# Mutating a nanobody against a PepSY domain-containing protein

The target is a PepSY domain-containing protein, possibly just one domain of it.

Target sequence: MKKIMMMACALALIGAPVMAQNRNCAPRDAVVERLQSKYAEAVHARGLAANGTMLEVWGSNESGSWTVTITTPQGLTCLVASGQSFEDVEPEPIVNEGDPT

The site combines a helical face bearing basic side chains and a tyrosine with strands of mostly hydrophobic and small polar residues. The binder is a nanobody, numbered sequentially rather than by an antibody scheme.

Starting sequence: QVQLVETGGGLVQAGGSLRLSCAASGNISSFYDMGWYRQAPGKQRELVAAIRPFDVLYYADSVQGRFTISRDNAKNAVYLQMNSLTPEDTAVYFCNAERLTTTEEFSYQEYWGQGTQVTVSS

Modelled complex:
């Protein structure tokens, strides 16, 4: 207990600089190459947030894997989510009058 | 400098099971992506299973439902439980670990074990 608490406090102090570096981030080219080469994922959707951050959804219909990335205006790309069972959903025509049934 | 050492390979009859272990000399919680590849004679190396960020598990279609990847951070190890083995699973199995970095010189760091032979007899 006491050793764990002391180590936790020390790890918290050291961990703060490590947490700030975030091991899930790298220059975009490095992240893209790994997603493409390892998981055969390609960009399926992209959006630009108001703060200049770009969100991208990567997916593979073959392997079913997917990844969500955020890229800062400085070009640093971080993975923020990933998963399996990727499904590329076809857009539905939604020009109806809004009748739910 | 990180070293990965695979153990648990060997000869097994079809329908049998093996458990591969990958011990790391470094702290595995620092790795972004850890997994197993395999390479059969005359074939390209293929990704078999991986533990992705947020503990998301990936499996190749050929092993889905038969193989289970897991990790034990306290033992600094990654495991591959292989069930219902067939001769087509015969290969050298490699442990792989990767880290991302924010510096351009070291955009990622990739580590490989030397491999362990798995042979499934019919």
């Amino acid at each position: 207990m006491k050793k764990i608490m002391m180590m936790a406090c020390a790890l918290a102090l050291i961990g703060a600089p490590v947490m700030a570096q975030n091991r899930n981030c790298a220059p975009r080219d490095a992240v893209v190459e790994r997603l493409q080469s390892k998981y055969a994922e390609a960009v399926h959707a992209r959006g630009l947030a108001a703060n200049g951050t770009m969100l991208e959804v990567w997916g593979s219909n073959e392997s079913g894997s997917w990844t969500v990335t955020i890229t800062t205006p400085q070009g640093l790309t971080c993975l923020v989510a990933s998963g399996q069972s990727f499904e590329d959903v076809e857009p539905e025509p939604i020009v109806n009058e809004g009748d739910p049934t | 400098q990180v070293q990965l050492v695979e153990t648990g390979g060997g000869l097994v009859q079809a329908g049998g099971s093996l458990r591969l272990s990958c011990a790391a000399s470094g702290n595995i919680s620092s790795f972004y992506d850890m997994g197993w590849y395999r390479q059969a004679p005359g074939k390209q190396r293929e990704l078999v299973a991986a533990i992705r960020p947020f503990d998301v598990l990936y499996y190749a279609d050929s092993v889905q439902g038969r193989f289970t990847i897991s990790r034990d951070n306290a033992k600094n190890a990654v495991y591959l439980q292989m069930n219902s083995l067939t001769p087509e699973d015969t290969a050298v199995y490699f442990c792989n670990a990767e880290r991302l970095t924010t510096t351009e010189e070291f955009s990622y760091q990739e580590y490989w074990g030397q491999g362990t032979q798995v042979t499934v007899s019919s």

At the outset, binder D33 and E98 pair with target K38, and E98 also with R34. Binder D33, L47, A50, R52 and Y58 surround target Y39, while CDR2 lies along target L79 to G83. All structures and binding effects here come from computation, and none is an experimental measurement.

## F54W/S107G

F54W/S107G is predicted to bind better than the start and becomes the running best. In CDR2, W54 covers target L79, V80 and A81, as phenylalanine did, and CDR3 position 107 still only grazes target A26, P27 and A30. The larger ring may suit the hydrophobic strand, but neither mutation is tested alone.

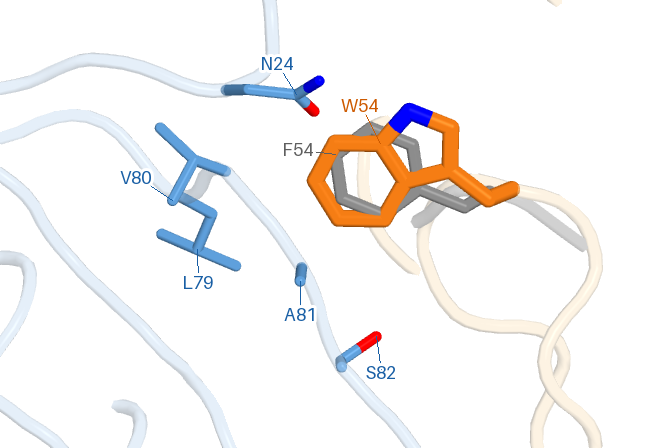
F54W beside target L79, V80 and A81, with the old side chain gray, the new one orange and target residues blue. Only one of the repeated predictions is pictured each time, with dashes for its possible hydrogen bonds; a bond that most other predictions lack is treated as absent in the text.

## G107Q/Y111F

G107Q/Y111F brings a large predicted loss. Both positions are in CDR3, where G107 skims target A26, P27 and A30 and Y111 has no lasting contact. The candidate cannot be placed reliably on the target. Glutamine may crowd that surface, though such light contacts explain little.

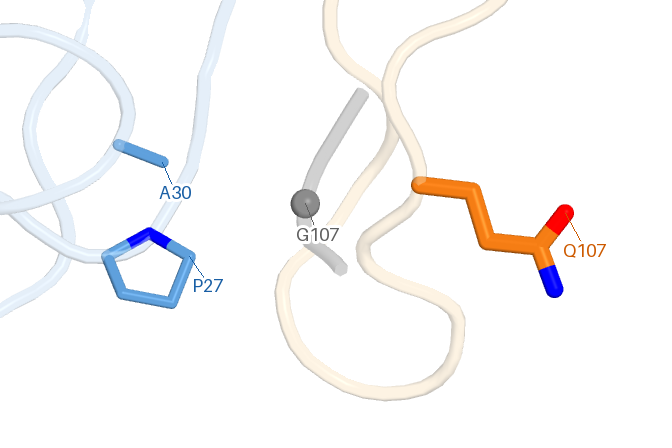
G107Q near target P27 and A30.

## F31Y/L57P

For F31Y/L57P, the predicted effect is about neutral, and the pair is not kept. In CDR1, F31 only brushes target R23, whereas tyrosine rests against it and makes a backbone hydrogen bond to N24. CDR2 position 57 goes from grazing target Q84 to a backbone hydrogen bond with it. Added contacts need not improve a prediction.

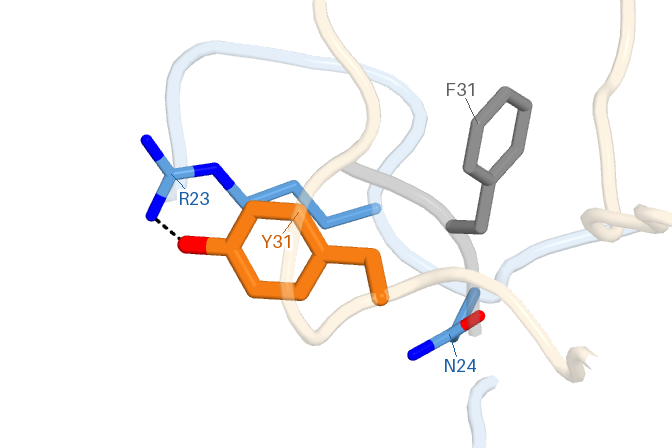
F31Y beside target R23 and N24.

## D33G/Y58F/L100T

D33G/Y58F/L100T is computed to be strongly unfavorable, with no dependable binding geometry. Glycine removes the CDR1 carboxylate that pairs with target K38 and hydrogen-bonds to Y39. Binder Y58, against target Y39 and S63, loses its hydroxyl, and CDR3 L100, against target N24 to A26, becomes smaller and more polar. Any of these could contribute.

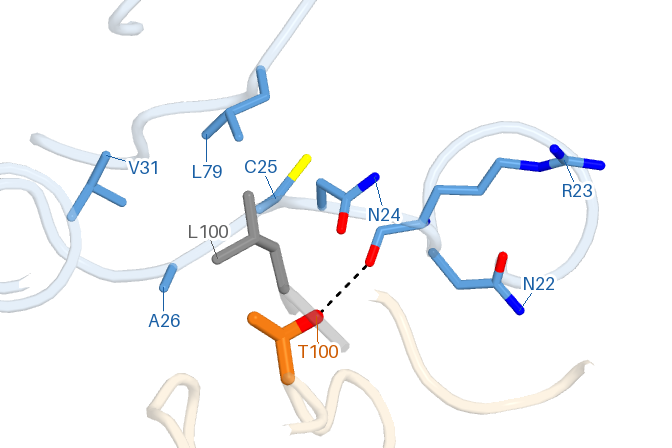
L100T among target N24, C25, A26, V31 and L79.

## W54R/Y58K

W54R/Y58K is predicted to bind far worse. Two CDR2 rings, W54 on target L79 to A81 and Y58 on target Y39 and S63, become flexible cations, and no convincing complex emerges. Charges probably substitute poorly for aromatic packing, especially near target K38.

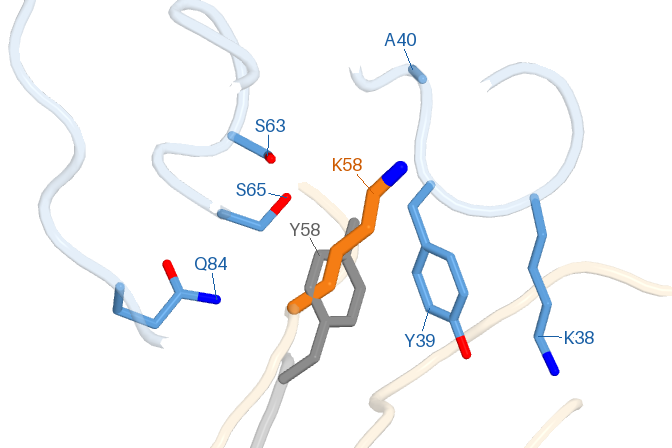
Y58K near target K38, Y39 and S63.

## A50I/R99E/F106W

The predicted effect of A50I/R99E/F106W is strongly negative. Beforehand, CDR2 A50 sits against target Y39, while in CDR3, R99 has no stable partner and F106 hardly reaches target A30. Isoleucine might overfill the space around Y39, but the candidate's placement is too uncertain to tell.

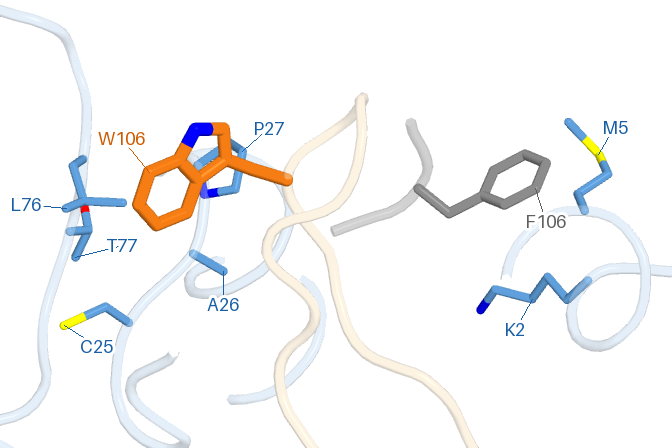
F106W, overlaid on the earlier pose, near target C25, P27 and L76.

## D33G/Y58V/Y111H

D33G/Y58V/Y111H gives a predicted loss. G33 gives up the salt bridge to target K38 and the hydrogen bond to Y39. V58 keeps target Y39 but loses S63, and position 111 still has no steady partner. Elsewhere, binder Y32 and E98 gain packing against target Y39 and K38 respectively, while binder L100 leaves target C25. The missing aspartate is a plausible cause, although this complex survives without it.

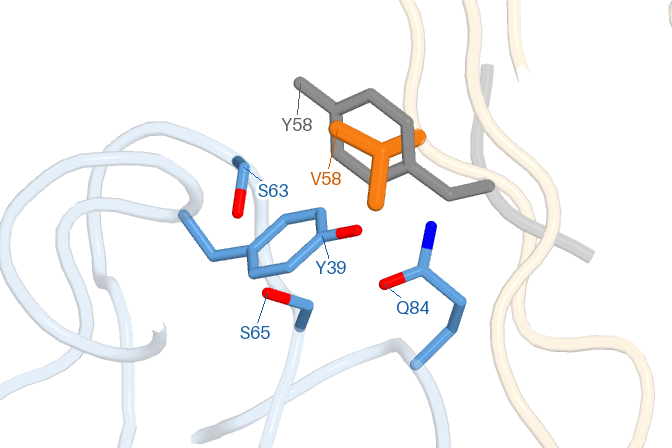
Y58V beside target Y39, S63 and S65.

## R52K/T102S/Y108Q

R52K/T102S/Y108Q is predicted to bind much worse, and its orientation is unresolved. In the running best, CDR2 R52 lies against target Y39, pairs with E41 and hydrogen-bonds to T67. Lysine keeps the charge but may not span these partners as a guanidinium does. The CDR3 mutations confound this reading, since T102 contacts target L76 and Y108 contacts target R34.

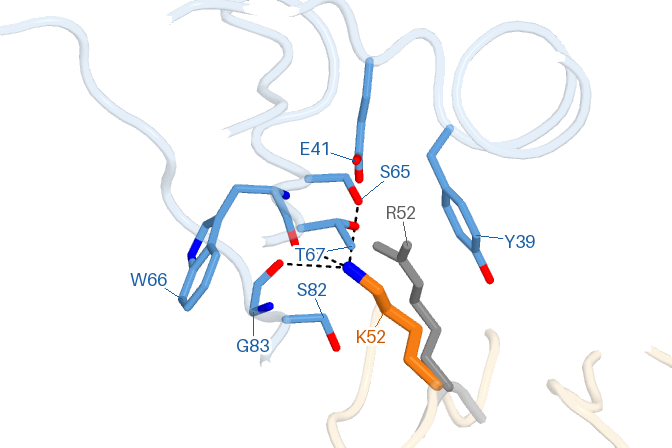
R52K among target Y39, E41 and T67.

## R52D/Y108R

A large predicted loss follows R52D/Y108R. An acid replaces the partner of target E41, and an arginine replaces the ring against target R34. Like charges could repel at both places, though there is no trustworthy structure to confirm it.

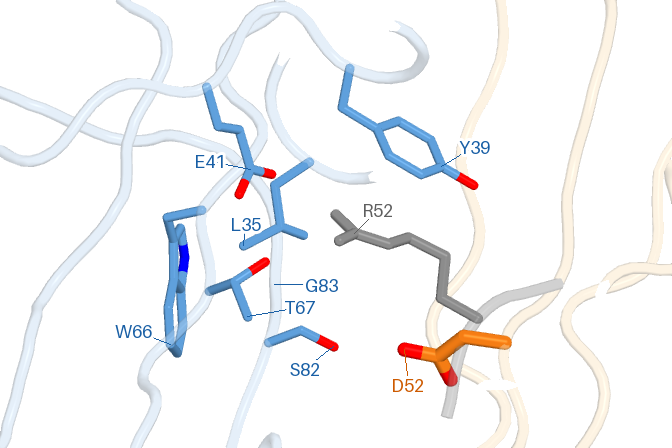
R52D, overlaid on the earlier pose, near target Y39, E41 and T67.

## F31L

F31L is computed to be favorable and joins F54W/S107G in the running best. Where phenylalanine merely brushed target R23, leucine fits against N22, R23 and N24 and makes a backbone hydrogen bond to N24. Binder R52 gains a hydrogen bond to target S65, and binder R99 one to the target R23 backbone. Binder E98 adds packing on target R34, while binder L100 loses target C25.

This gain belongs to a single mutation. Y31 also bonded to N24, in a candidate with no net benefit, so leucine's smaller, nonaromatic shape may matter more than that bond.

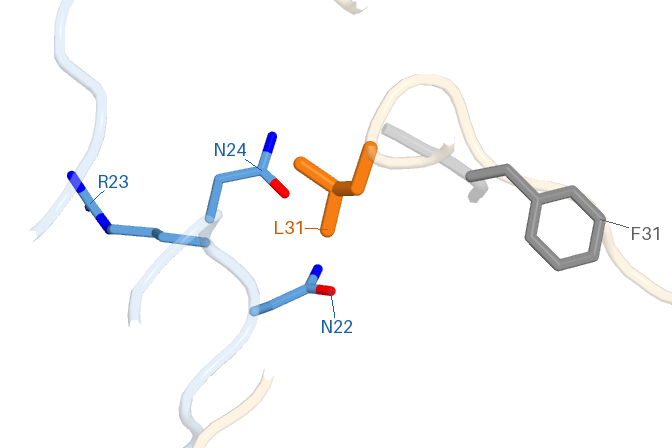
F31L beside target N22, R23 and N24.

## L31F/V56T/T101L

With L31F/V56T/T101L, the predicted effect is sharply negative. F31 keeps the backbone bond to target N24 but no longer packs against it. In CDR2, T56 adds hydrogen bonds to target S82 and loses valine's contact with Q84. CDR3 position 101 keeps its backbone bond to target C25.

Some packing is gained elsewhere, but binder D33 stops packing against target Y39 and binder R52 loses target S65. Undoing F31L probably contributes, though the contacts do not explain so large a loss.

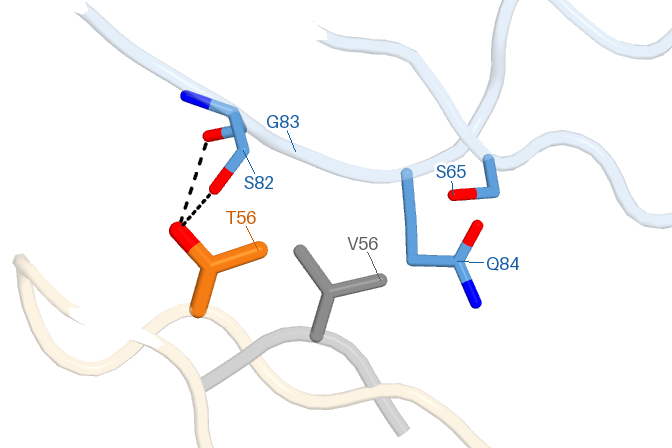
V56T beside target S82, G83 and Q84.

## R99S/T102Q

R99S/T102Q is computed to be highly unfavorable and has no well-defined complex. In CDR3, R99 had hydrogen-bonded to the target R23 backbone, and T102 had rested on target C25. Serine is probably too short for the first role, and glutamine may be too long for the second.

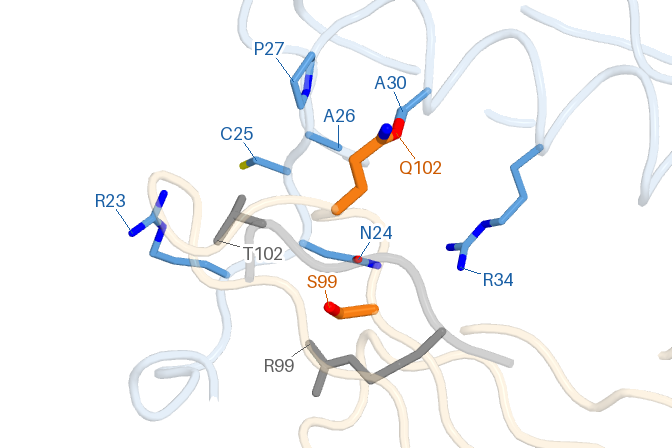
R99S and T102Q near target R23, N24 and C25.

## E98S/T102S/Y108H

E98S/T102S/Y108H yields a predicted gain, and all three CDR3 mutations enter the running best. S98 trades salt bridges with target R34 and K38 for backbone and side-chain hydrogen bonds to R34. S102 replaces packing on target C25 with a backbone-to-backbone hydrogen bond, while H108, like the tyrosine just before it, only grazes target R34.

Smaller side chains may let the loop settle closer, though no single mutation can be credited. T102S also appeared in the candidate with R52K/Y108Q, which shifts suspicion for that loss toward those two.

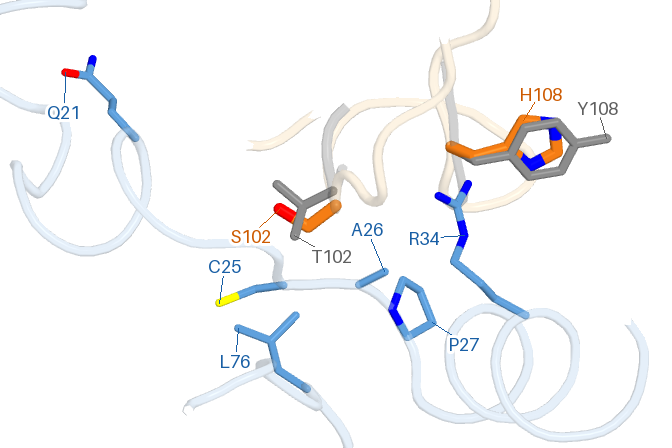
T102S and Y108H near target C25, P27 and R34.

## R52Y

R52Y alone is predicted to bind far worse, with no reliable placement. Tyrosine could in principle pack against target Y39, but it cannot make the salt bridge to E41 and is unlikely to bond to both S65 and T67. This is the clearest evidence that the arginine matters.

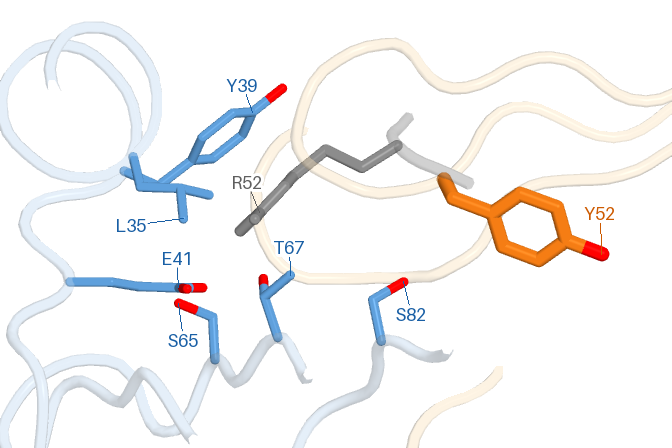
R52Y among target Y39, E41, S65 and T67.

## D33T/T101P/S102L

D33T/T101P/S102L produces a large predicted loss and leaves the binding mode uncertain. In the running best, D33 pairs with both target R34 and K38, which neutral threonine cannot do. Binder 101 and 102 both bond to the target C25 backbone. Proline, rigid and lacking an amide hydrogen, could disturb that pairing, as could leucine's bulk.

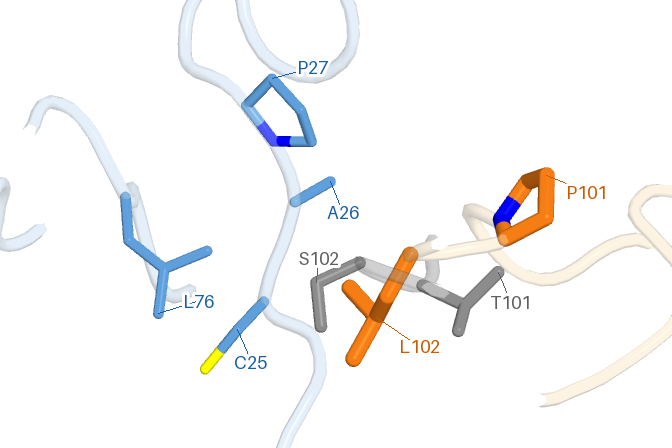
T101P and S102L, overlaid on the earlier pose, near target C25 and L76.

## D33Q/L57H/S102I

D33Q/L57H/S102I is computed to be very unfavorable, and no credible pose results. Glutamine removes the charge facing target R34 and K38. The other mutations alter residues whose backbones bond to the target, L57 to Q84 and S102 to C25. Lost charge at 33 and added bulk at 102 again coincide, so their effects cannot be separated.

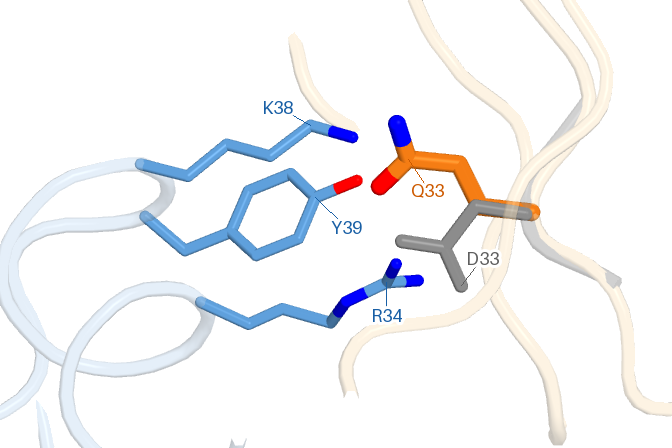
D33Q, overlaid on the earlier pose, near target R34, K38 and Y39.

## The final design and what the predictions favor

The overall best carries F31L/F54W/E98S/T102S/S107G/Y108H. It is predicted to bind far better than the start, with a confidently modelled interface.

Final sequence: QVQLVETGGGLVQAGGSLRLSCAASGNISSLYDMGWYRQAPGKQRELVAAIRPWDVLYYADSVQGRFTISRDNAKNAVYLQMNSLTPEDTAVYFCNASRLTSTEEFGHQEYWGQGTQVTVSS

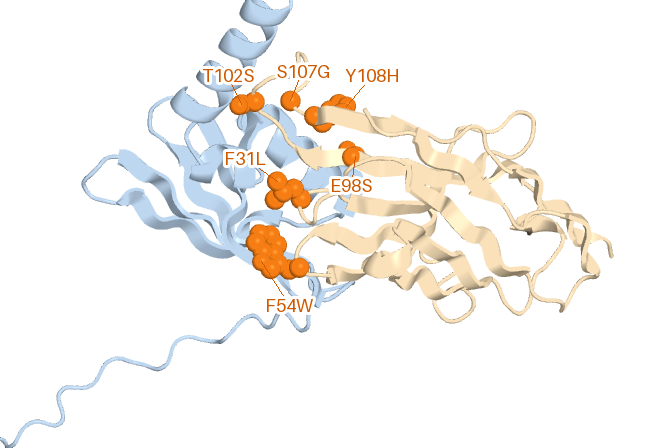
The final complex, with the target pale blue, the binder pale orange and side chains that differ from the start as orange spheres.

The predictions favor complementary charges around target Y39: arginine at binder 52 for target E41, S65 and T67, and aspartate at binder 33 for target R34 and K38. Binder L47, A50 and Y58 complete the packing around that tyrosine. Along target L79 to Q84, they favor an aromatic at binder 54 and valine at 56.

Around target N22 to A26, the preferred binder has leucines at 31 and 100, arginine at 99, and small residues at 101 and 102 whose backbones pair with target C25. Serine suffices at binder 98 to engage target R34.

The predictions argue most directly against replacing R52. Less certainly, because these mutations came in groups, they argue against neutralizing D33, putting cations at 54 and 58, or adding bulk at 50, 102 or 107.